# Reading a nanobody interface with FmdE

The target is FmdE of Intestinibacter, a protein of the molybdenum formylmethanofuran dehydrogenase operon, or possibly one domain of it. The binding site spans helices, strands and neighbouring loops.

Target sequence: MKFDKELWEKVTEFHGHKCPGIAMGFKMCEAVVLEMDVNTLEDEVICISENKTCPVDAVRFIFGCTEDNQKLEIRPSDNLAFSFFNKVNGEKLKVQLRELNKDKKMDKNECMNYILNANPFDLVVFSEPVFGF

Starting nanobody (VHH): QVQLQESGGGLVQAGGSLRLSCAASGRTFSLYNIGWFRQAPGKEREFVTAIIAIDGSTNYADSVKGRFTISRDNAKNTAYLQMNSLKPEDTAVYYCAGQRSTSDLKEEYFLYWGQGTQVTVSS

Here is the predicted structure of the unmutated complex.
């Protein structure tokens, strides 16, 4: 899966608009795909999300993880974090958005473009999932 | 996945030296910050040192500054911990750990871990 302008447009069409929140989710998913082997037609991935707002729609679109298909569970916390498990190869990780300097005076478009242009590994940290799968 | 394996531990007299190695397999080693952590019996695991992938900068716990040196050889997918002037309080299991592209060196942000190598410093 290539995280390019075409995928970004599809994700934002799914979400319904462009915003910093969906951009954060998009970049977090990019980081996961680059670090975890999830890029096959036969992968079965589940997600536990600590976020329930805009970012999680990137997970729904990109990984096909939804509450309806039992591949997404929301367990809210103060963190913007997703825990992924690949049932095919046993790989797992938690991705969390780093504390970014949000005191900069950026409008929503500037913030979104900063996020989209960042190296995904500069935006996130990885850790061991705290949830059982 | 990345797998990490430590080697070079053992028994050494106080004032002596050891060199630990951390060999990586699977993914490209040069993309990862490499840290060393240690756990003495009955204590929490603690940070010792790290080397940052992007610029090669190093960080050391105060207790080891001037005695320990971290280095890496990206061509060999290996990091090294040179431990000099060893003290009995350096006795611990030493773990190599890896993280991708962050400057936050908290233990919880190291995703990949070796199984550890014992270092014992006798008085």

Numbering runs sequentially along each chain and follows no antibody scheme. The helices contribute target Leu34, Glu35, Phe121 and Asp122, and the strands Glu91 to Leu93 and Val124 to Ser127. Met36, Asp37, Arg98 and Glu128 lie in target loops.

Every structure and effect on binding here comes from computation, not experiment. Each mutant is made from, and compared with, the incumbent, the best design so far. Residues belong to the binder unless marked as the target's.

## CDR3 and the other binding loops

Problem: Ile54 in CDR2 has no steady target contact. In CDR3, Ser103 grazes target Arg98, and Leu111 rests against target Leu93 and Ser127. What does I54S/S103Q/L111I do?

Solution: Computed binding goes up, and this mutant becomes the incumbent. Gln103 hydrogen-bonds to the backbone of target Val124 and Phe126 and lies against target Val125. Ile111 meets target Phe126 and Ser127, while Ser54 stays clear. Gln1 gains a hydrogen bond to target Glu91, and Thr102 gains them to target Arg98 and Phe121. Glutamine's longer reach plausibly lets its amide bond to the strand, though no mutation is isolated.

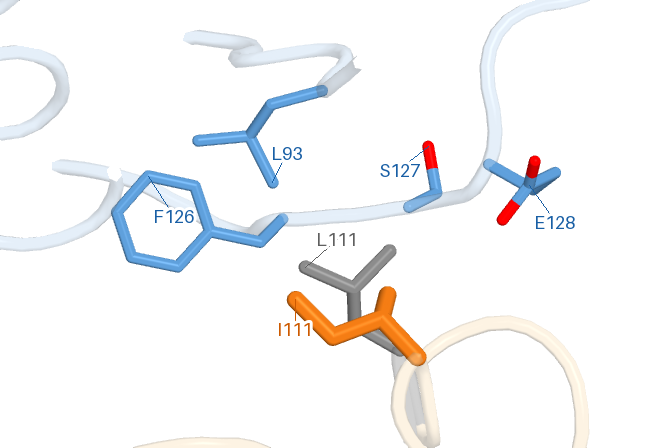
L111I beside target Leu93, Phe126 and Ser127, with the old side chain gray, the new one orange and target residues blue. Dashes in these pictures mark polar contacts in a single prediction; a bond that most other predictions lack is treated as absent in the text.

Problem: Tyr32 in CDR1 touches and hydrogen-bonds to target Glu35. In CDR3, Asp104 brushes target Arg98, and Ile111 contacts target Phe126 and Ser127. How does Y32H/D104W/I111Q fare?

Solution: It is expected to be a far weaker binder. No reliable pose emerges, so contacts cannot explain why. A bulky tryptophan or a polar amide beside a phenyl ring could each be unwelcome.

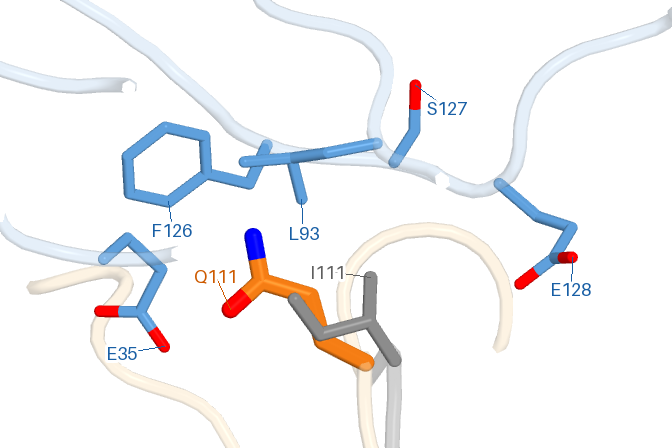
I111Q, laid onto the incumbent's pose, near target Leu93, Phe126 and Ser127.

Problem: Leu31 in CDR1 makes no lasting contact with the target. What follows from L31D?

Solution: The modelled interaction gets stronger, and Asp31 is carried forward. It makes no steady contact either, so the contacts leave the gain unexplained.

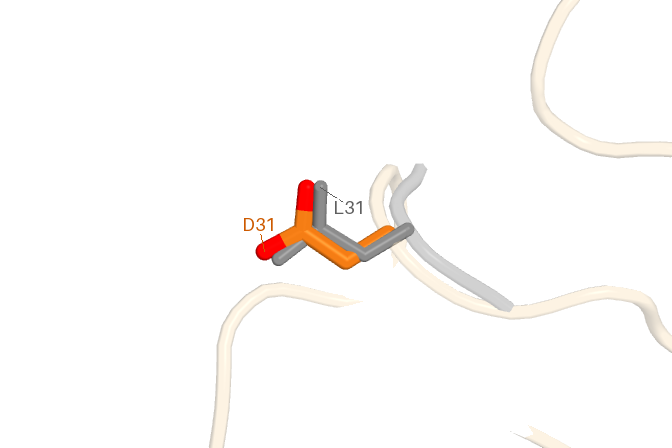
L31D, with no target residue close enough to draw.

## Around the target's Glu35

Problem: Tyr32 and CDR3's Tyr112 hydrogen-bond to target Glu35. Arg100, also in CDR3, forms a salt bridge with it and leans on target Phe121 and Phe126. What is the effect of Y32N/R100E/Y112R?

Solution: Computed binding goes down sharply, and the mutant cannot be placed with confidence. All these partners of target Glu35 change at once. Putting a negative charge beside that carboxylate is a likely cost, but not a demonstrated one.

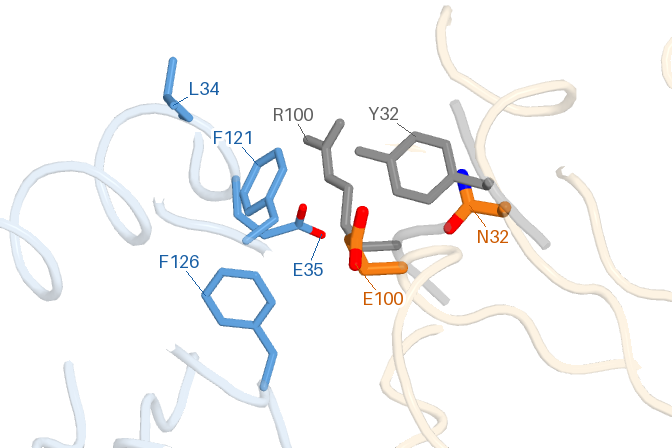
R100E and Y32N near target Glu35, Phe121 and Phe126.

Problem: Tyr32 bonds to target Glu35, Gln103 bonds to the backbone of target Val124 and Phe126, and Asp104 now has a salt bridge with target Arg98. How does Y32N/Q103L/D104L compare?

Solution: This set is expected to hurt greatly, and its pose is uncertain. Leucine side chains can form neither hydrogen bonds nor salt bridges, which may matter, as may asparagine's shorter reach.

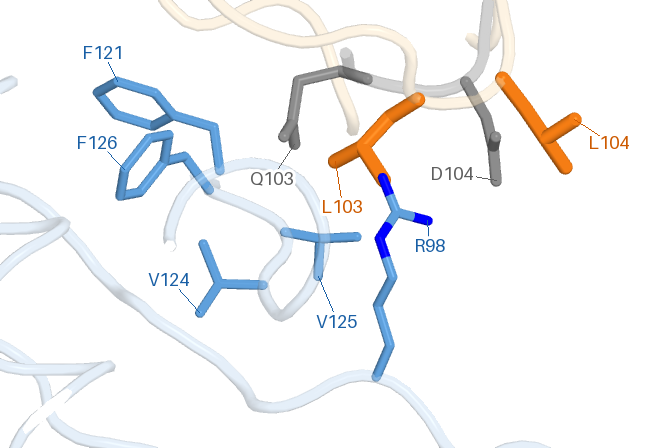
Q103L and D104L, laid onto the incumbent's pose, near target Arg98, Val124 and Phe126.

Problem: Tyr32 lays its ring against target Glu35 and hydrogen-bonds to it. What does Y32H do alone?

Solution: Computed binding stays about level, so the incumbent stands. His32 keeps the hydrogen bond, which probably explains the tolerance. Other contacts shuffle: Ile111 reaches target Leu93, for example, while Asp104 loses its salt bridge. The earlier drop with Y32H/D104W/I111Q therefore seems to require one or both of the other mutations.

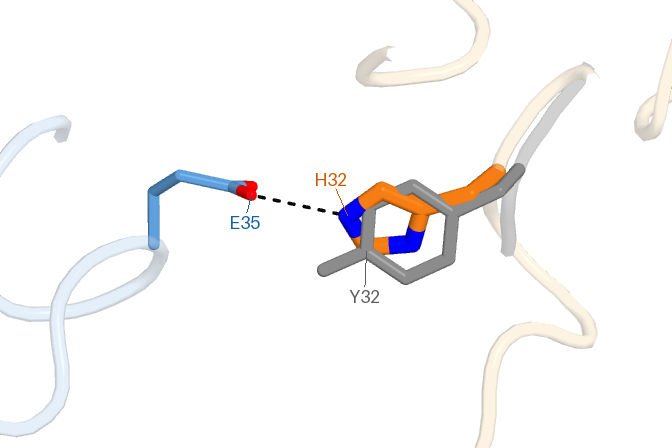
Y32H beside target Glu35.

## CDR3 along the target's strand and helices

Problem: Ser54 has no steady contact, Gln103 bonds to the backbone of target Val124 and Phe126, and Ile111 sits against target Phe126 and Ser127. Which way does S54T/Q103S/I111L move the prediction?

Solution: The modelled interaction gets weaker. Neither Thr54 nor Ser103 holds a contact, and Leu111 trades target Phe126 for target Leu93. Thr102 also loses its bond to target Arg98 and its packing against target Phe121. Serine may be too short to reach the strand, although the mutations cannot be separated.

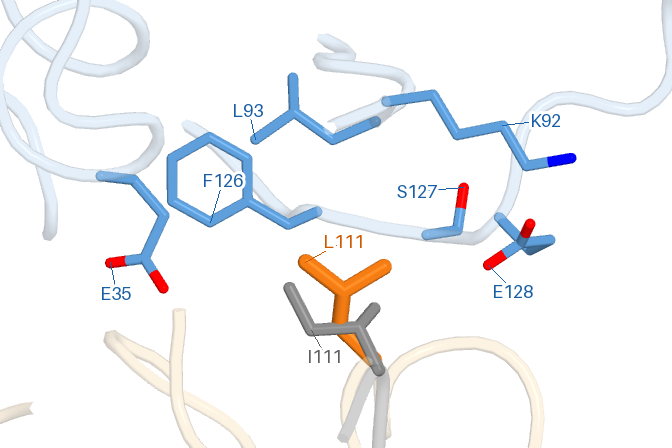
I111L near target Leu93, Phe126 and Ser127.

Problem: Arg100 pairs its charge with target Glu35 and lies against target Phe121 and Phe126. What happens with R100L?

Solution: Computed binding goes down steeply. Leu100 still touches all these residues but cannot form the salt bridge. Arg27 in CDR1 picks up a salt bridge to target Glu35, while Tyr32 stops packing against it. Nonpolar contact alone appears insufficient at position 100, and a charge supplied from elsewhere does not seem to compensate.

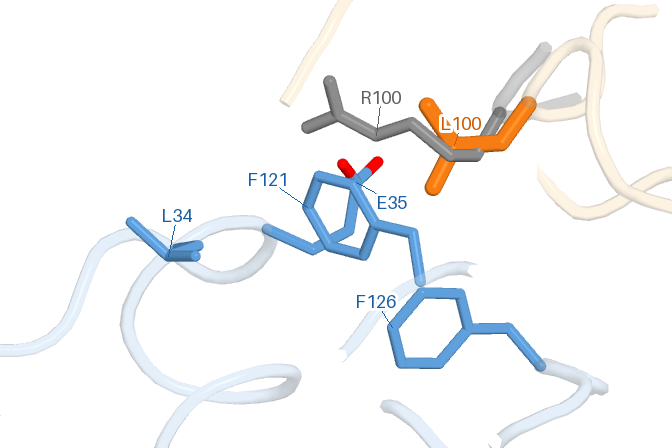
R100L among target Glu35, Phe121 and Phe126.

Problem: Arg27 hydrogen-bonds to the backbone of target Leu34 and Glu35. Thr102 in CDR3 bonds through its own backbone to target Arg98, and both touches target Phe121 and bonds to its backbone. Asp104 pairs with target Arg98. What comes of R27S/T102I/D104Y?

Solution: A much weaker binder is expected, with no dependable pose. Isoleucine lacks threonine's hydroxyl, serine lacks arginine's reach and tyrosine lacks aspartate's charge. Any of these could contribute.

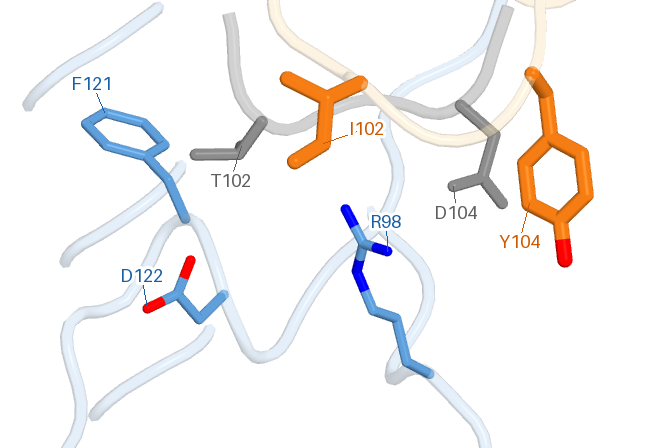
T102I and D104Y near target Arg98, Phe121 and Asp122.

Problem: Arg100 links target Glu35 with target Phe121 and Phe126, while Gln103 bonds to the target's strand backbone. How does R100Y/Q103Y perform?

Solution: The modelled interaction gets far weaker, and the binder's placement is unclear. Rings might seem suited to nearby phenylalanines, but tyrosine, like leucine, removes the positive charge at 100. Tyr103 may add a cost of its own.

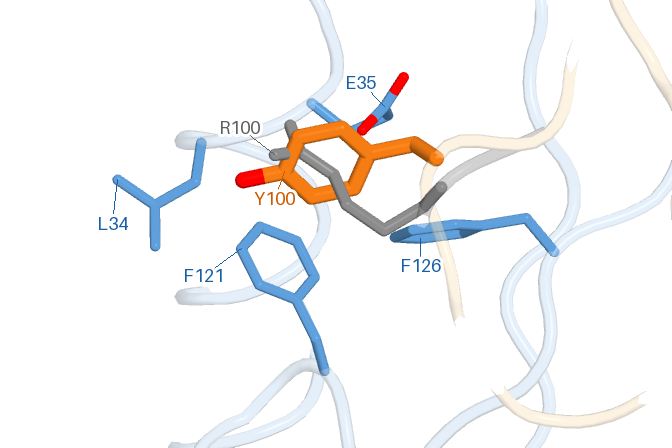
R100Y, laid onto the incumbent's pose, near target Glu35, Phe121 and Phe126.

Problem: With Arg100 still paired with target Glu35, and Gln103 bonded to target Val124 and Phe126, what does R100P/Q103R do?

Solution: The pair is expected to hurt badly, and no trustworthy complex results. Proline gives up the salt bridge and restricts the backbone, possibly reshaping CDR3. An arginine further along the loop does not rescue the prediction.

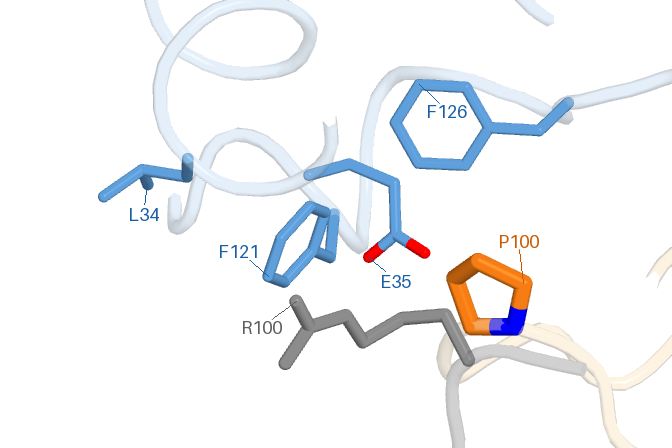
R100P near target Glu35, Phe121 and Phe126.

## The base of CDR3 and the N-terminus

Problem: Tyr112 hydrogen-bonds to target Glu35. What is the result of Y112F?

Solution: Computed binding goes down. Phe112 only skims target Glu35, which Ile111 now touches. Keeping the ring without its hydroxyl may leave a nonpolar group beside a carboxylate with no bond to offer.

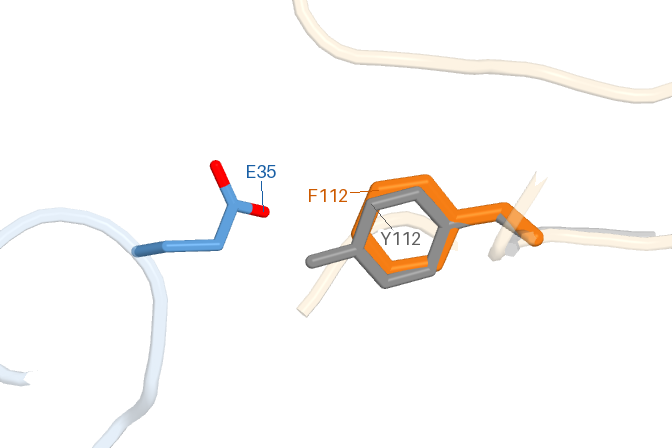
Y112F beside target Glu35.

Problem: Ile52 in CDR2 has no steady contact, and Tyr112 retains its hydrogen bond to target Glu35. What about I52R/Y112S?

Solution: The mutant is expected to be a stronger binder and becomes the incumbent. Arg52 makes no steady contact, and Ser112 scarcely reaches target Glu35. The framework residue Gln1, however, now presses against target Glu35, bonds to it backbone to backbone, and bonds to the backbone of target Lys92. These gains come with losses: Arg27's packing against target Glu35, Gln103's bond to target Val124 and Asp104's salt bridge.

Tyr112's hydrogen bond is thus dispensable in this combination. Removing the ring may make room for the N-terminus, as phenylalanine would not, but Arg52's share is unknown.

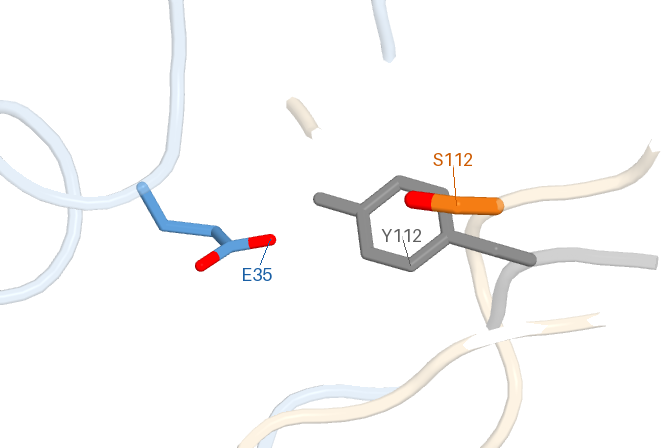
Y112S beside target Glu35.

## The CDR3 and CDR1 contacts

Problem: Gln103 lies along target Val125 and Phe126, bonding to the latter's backbone. Ile111 contacts target Glu35, Leu93, Phe126 and Ser127. What does Q103S/I111L do here?

Solution: The modelled interaction gets much weaker. Ser103 leaves the strand and merely brushes target Arg98. Leu111 keeps the other contacts but loses target Glu35, and Tyr32 no longer packs against that residue. With position 54 unchanged, this supports Gln103 and Ile111 as a pair without dividing the credit.

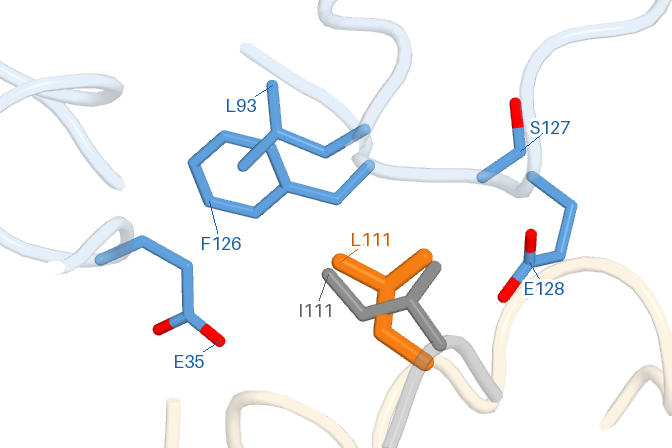
I111L near target Glu35, Leu93, Phe126 and Ser127.

Problem: Arg100 holds its salt bridge to target Glu35, Glu108 in CDR3 bonds backbone to backbone with target Glu128, and Ile111 nestles by target Leu93 and Phe126. How does R100K/E108M/I111Q fare?

Solution: Computed binding goes down a long way, and the pose is unresolved. Lysine keeps the charge but lacks arginine's flat, multiply bonding tip, while Gln111 brings a polar group to a largely nonpolar patch. Methionine could in principle keep the backbone bond. The cause remains open.

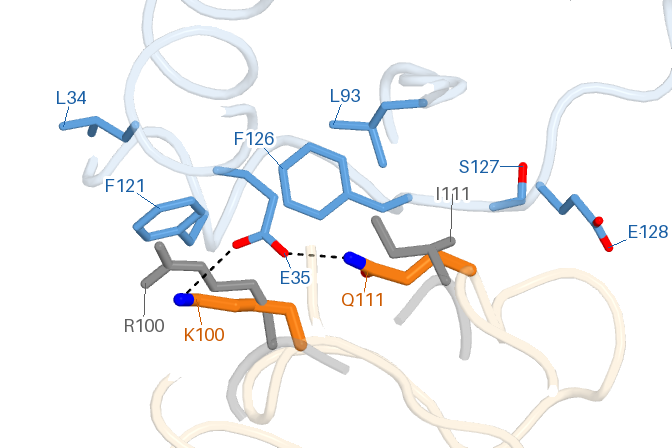
I111Q and R100K near target Glu35, Leu93, Phe121 and Phe126.

Problem: Arg27 bonds to the backbone of target Glu35 and now forms a salt bridge with target Asp37. Thr102 bonds to target Arg98 and Phe121. What does R27D/T102F change?

Solution: It is expected to be a far weaker binder, without a credible pose. Asp27 could be repelled by the acidic target residues, and Phe102 replaces a small hydrogen-bonding side chain with a large ring. Neither effect is isolated.

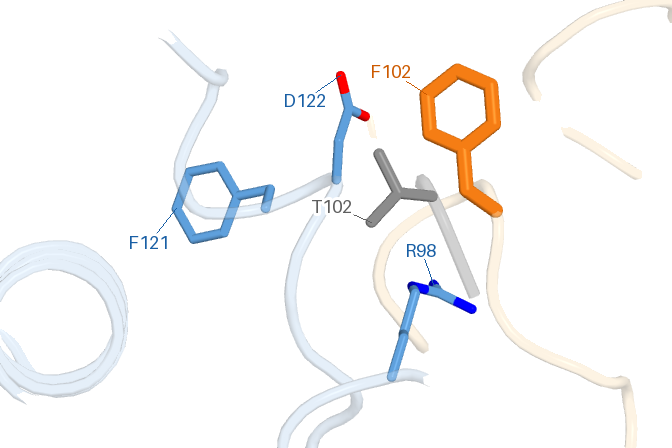
T102F near target Arg98, Phe121 and Asp122.

## What FmdE wants from a binder

The best design carries L31D/I52R/I54S/S103Q/L111I/Y112S. It is expected to be a far stronger binder than the start, and its interface is predicted with confidence.

Final nanobody: QVQLQESGGGLVQAGGSLRLSCAASGRTFSDYNIGWFRQAPGKEREFVTAIRASDGSTNYADSVKGRFTISRDNAKNTAYLQMNSLKPEDTAVYYCAGQRSTQDLKEEYFISWGQGTQVTVSS

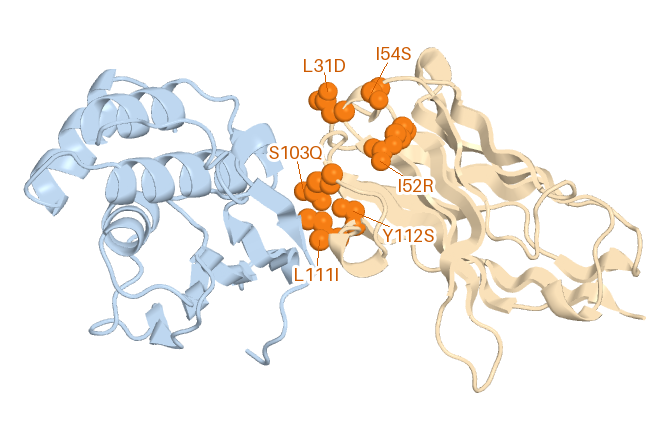
The final complex, with the target pale blue, the binder pale orange and side chains that differ from the start as orange spheres.

The predictions favor surrounding target Glu35 with polar partners. Arg100 has the clearest support, supplying a salt bridge while lying against target Phe121 and Phe126. Position 32 suits a hydrogen-bonding ring, either tyrosine or histidine. Gln1 also engages target Glu35, possibly helped by the small Ser112, which was tried only alongside Arg52.

Along the target's strand, they favor the long, polar Gln103 together with the branched, nonpolar Ile111. Tyr109 rests against target Val125 and Ser127 but was never varied, and Glu108 adds a backbone bond. Arg27 near target Asp37 and Thr102 near target Phe121 look worth keeping, though they were changed only in combinations. Asp31 is favored for reasons the contacts do not reveal.

The predictions argue against removing the charge at 100, putting phenylalanine at 112, or restoring Ser103 with Leu111. More tentatively, they disfavor an acid at 27, nonpolar bulk at 102 or 104, and glutamine at 111.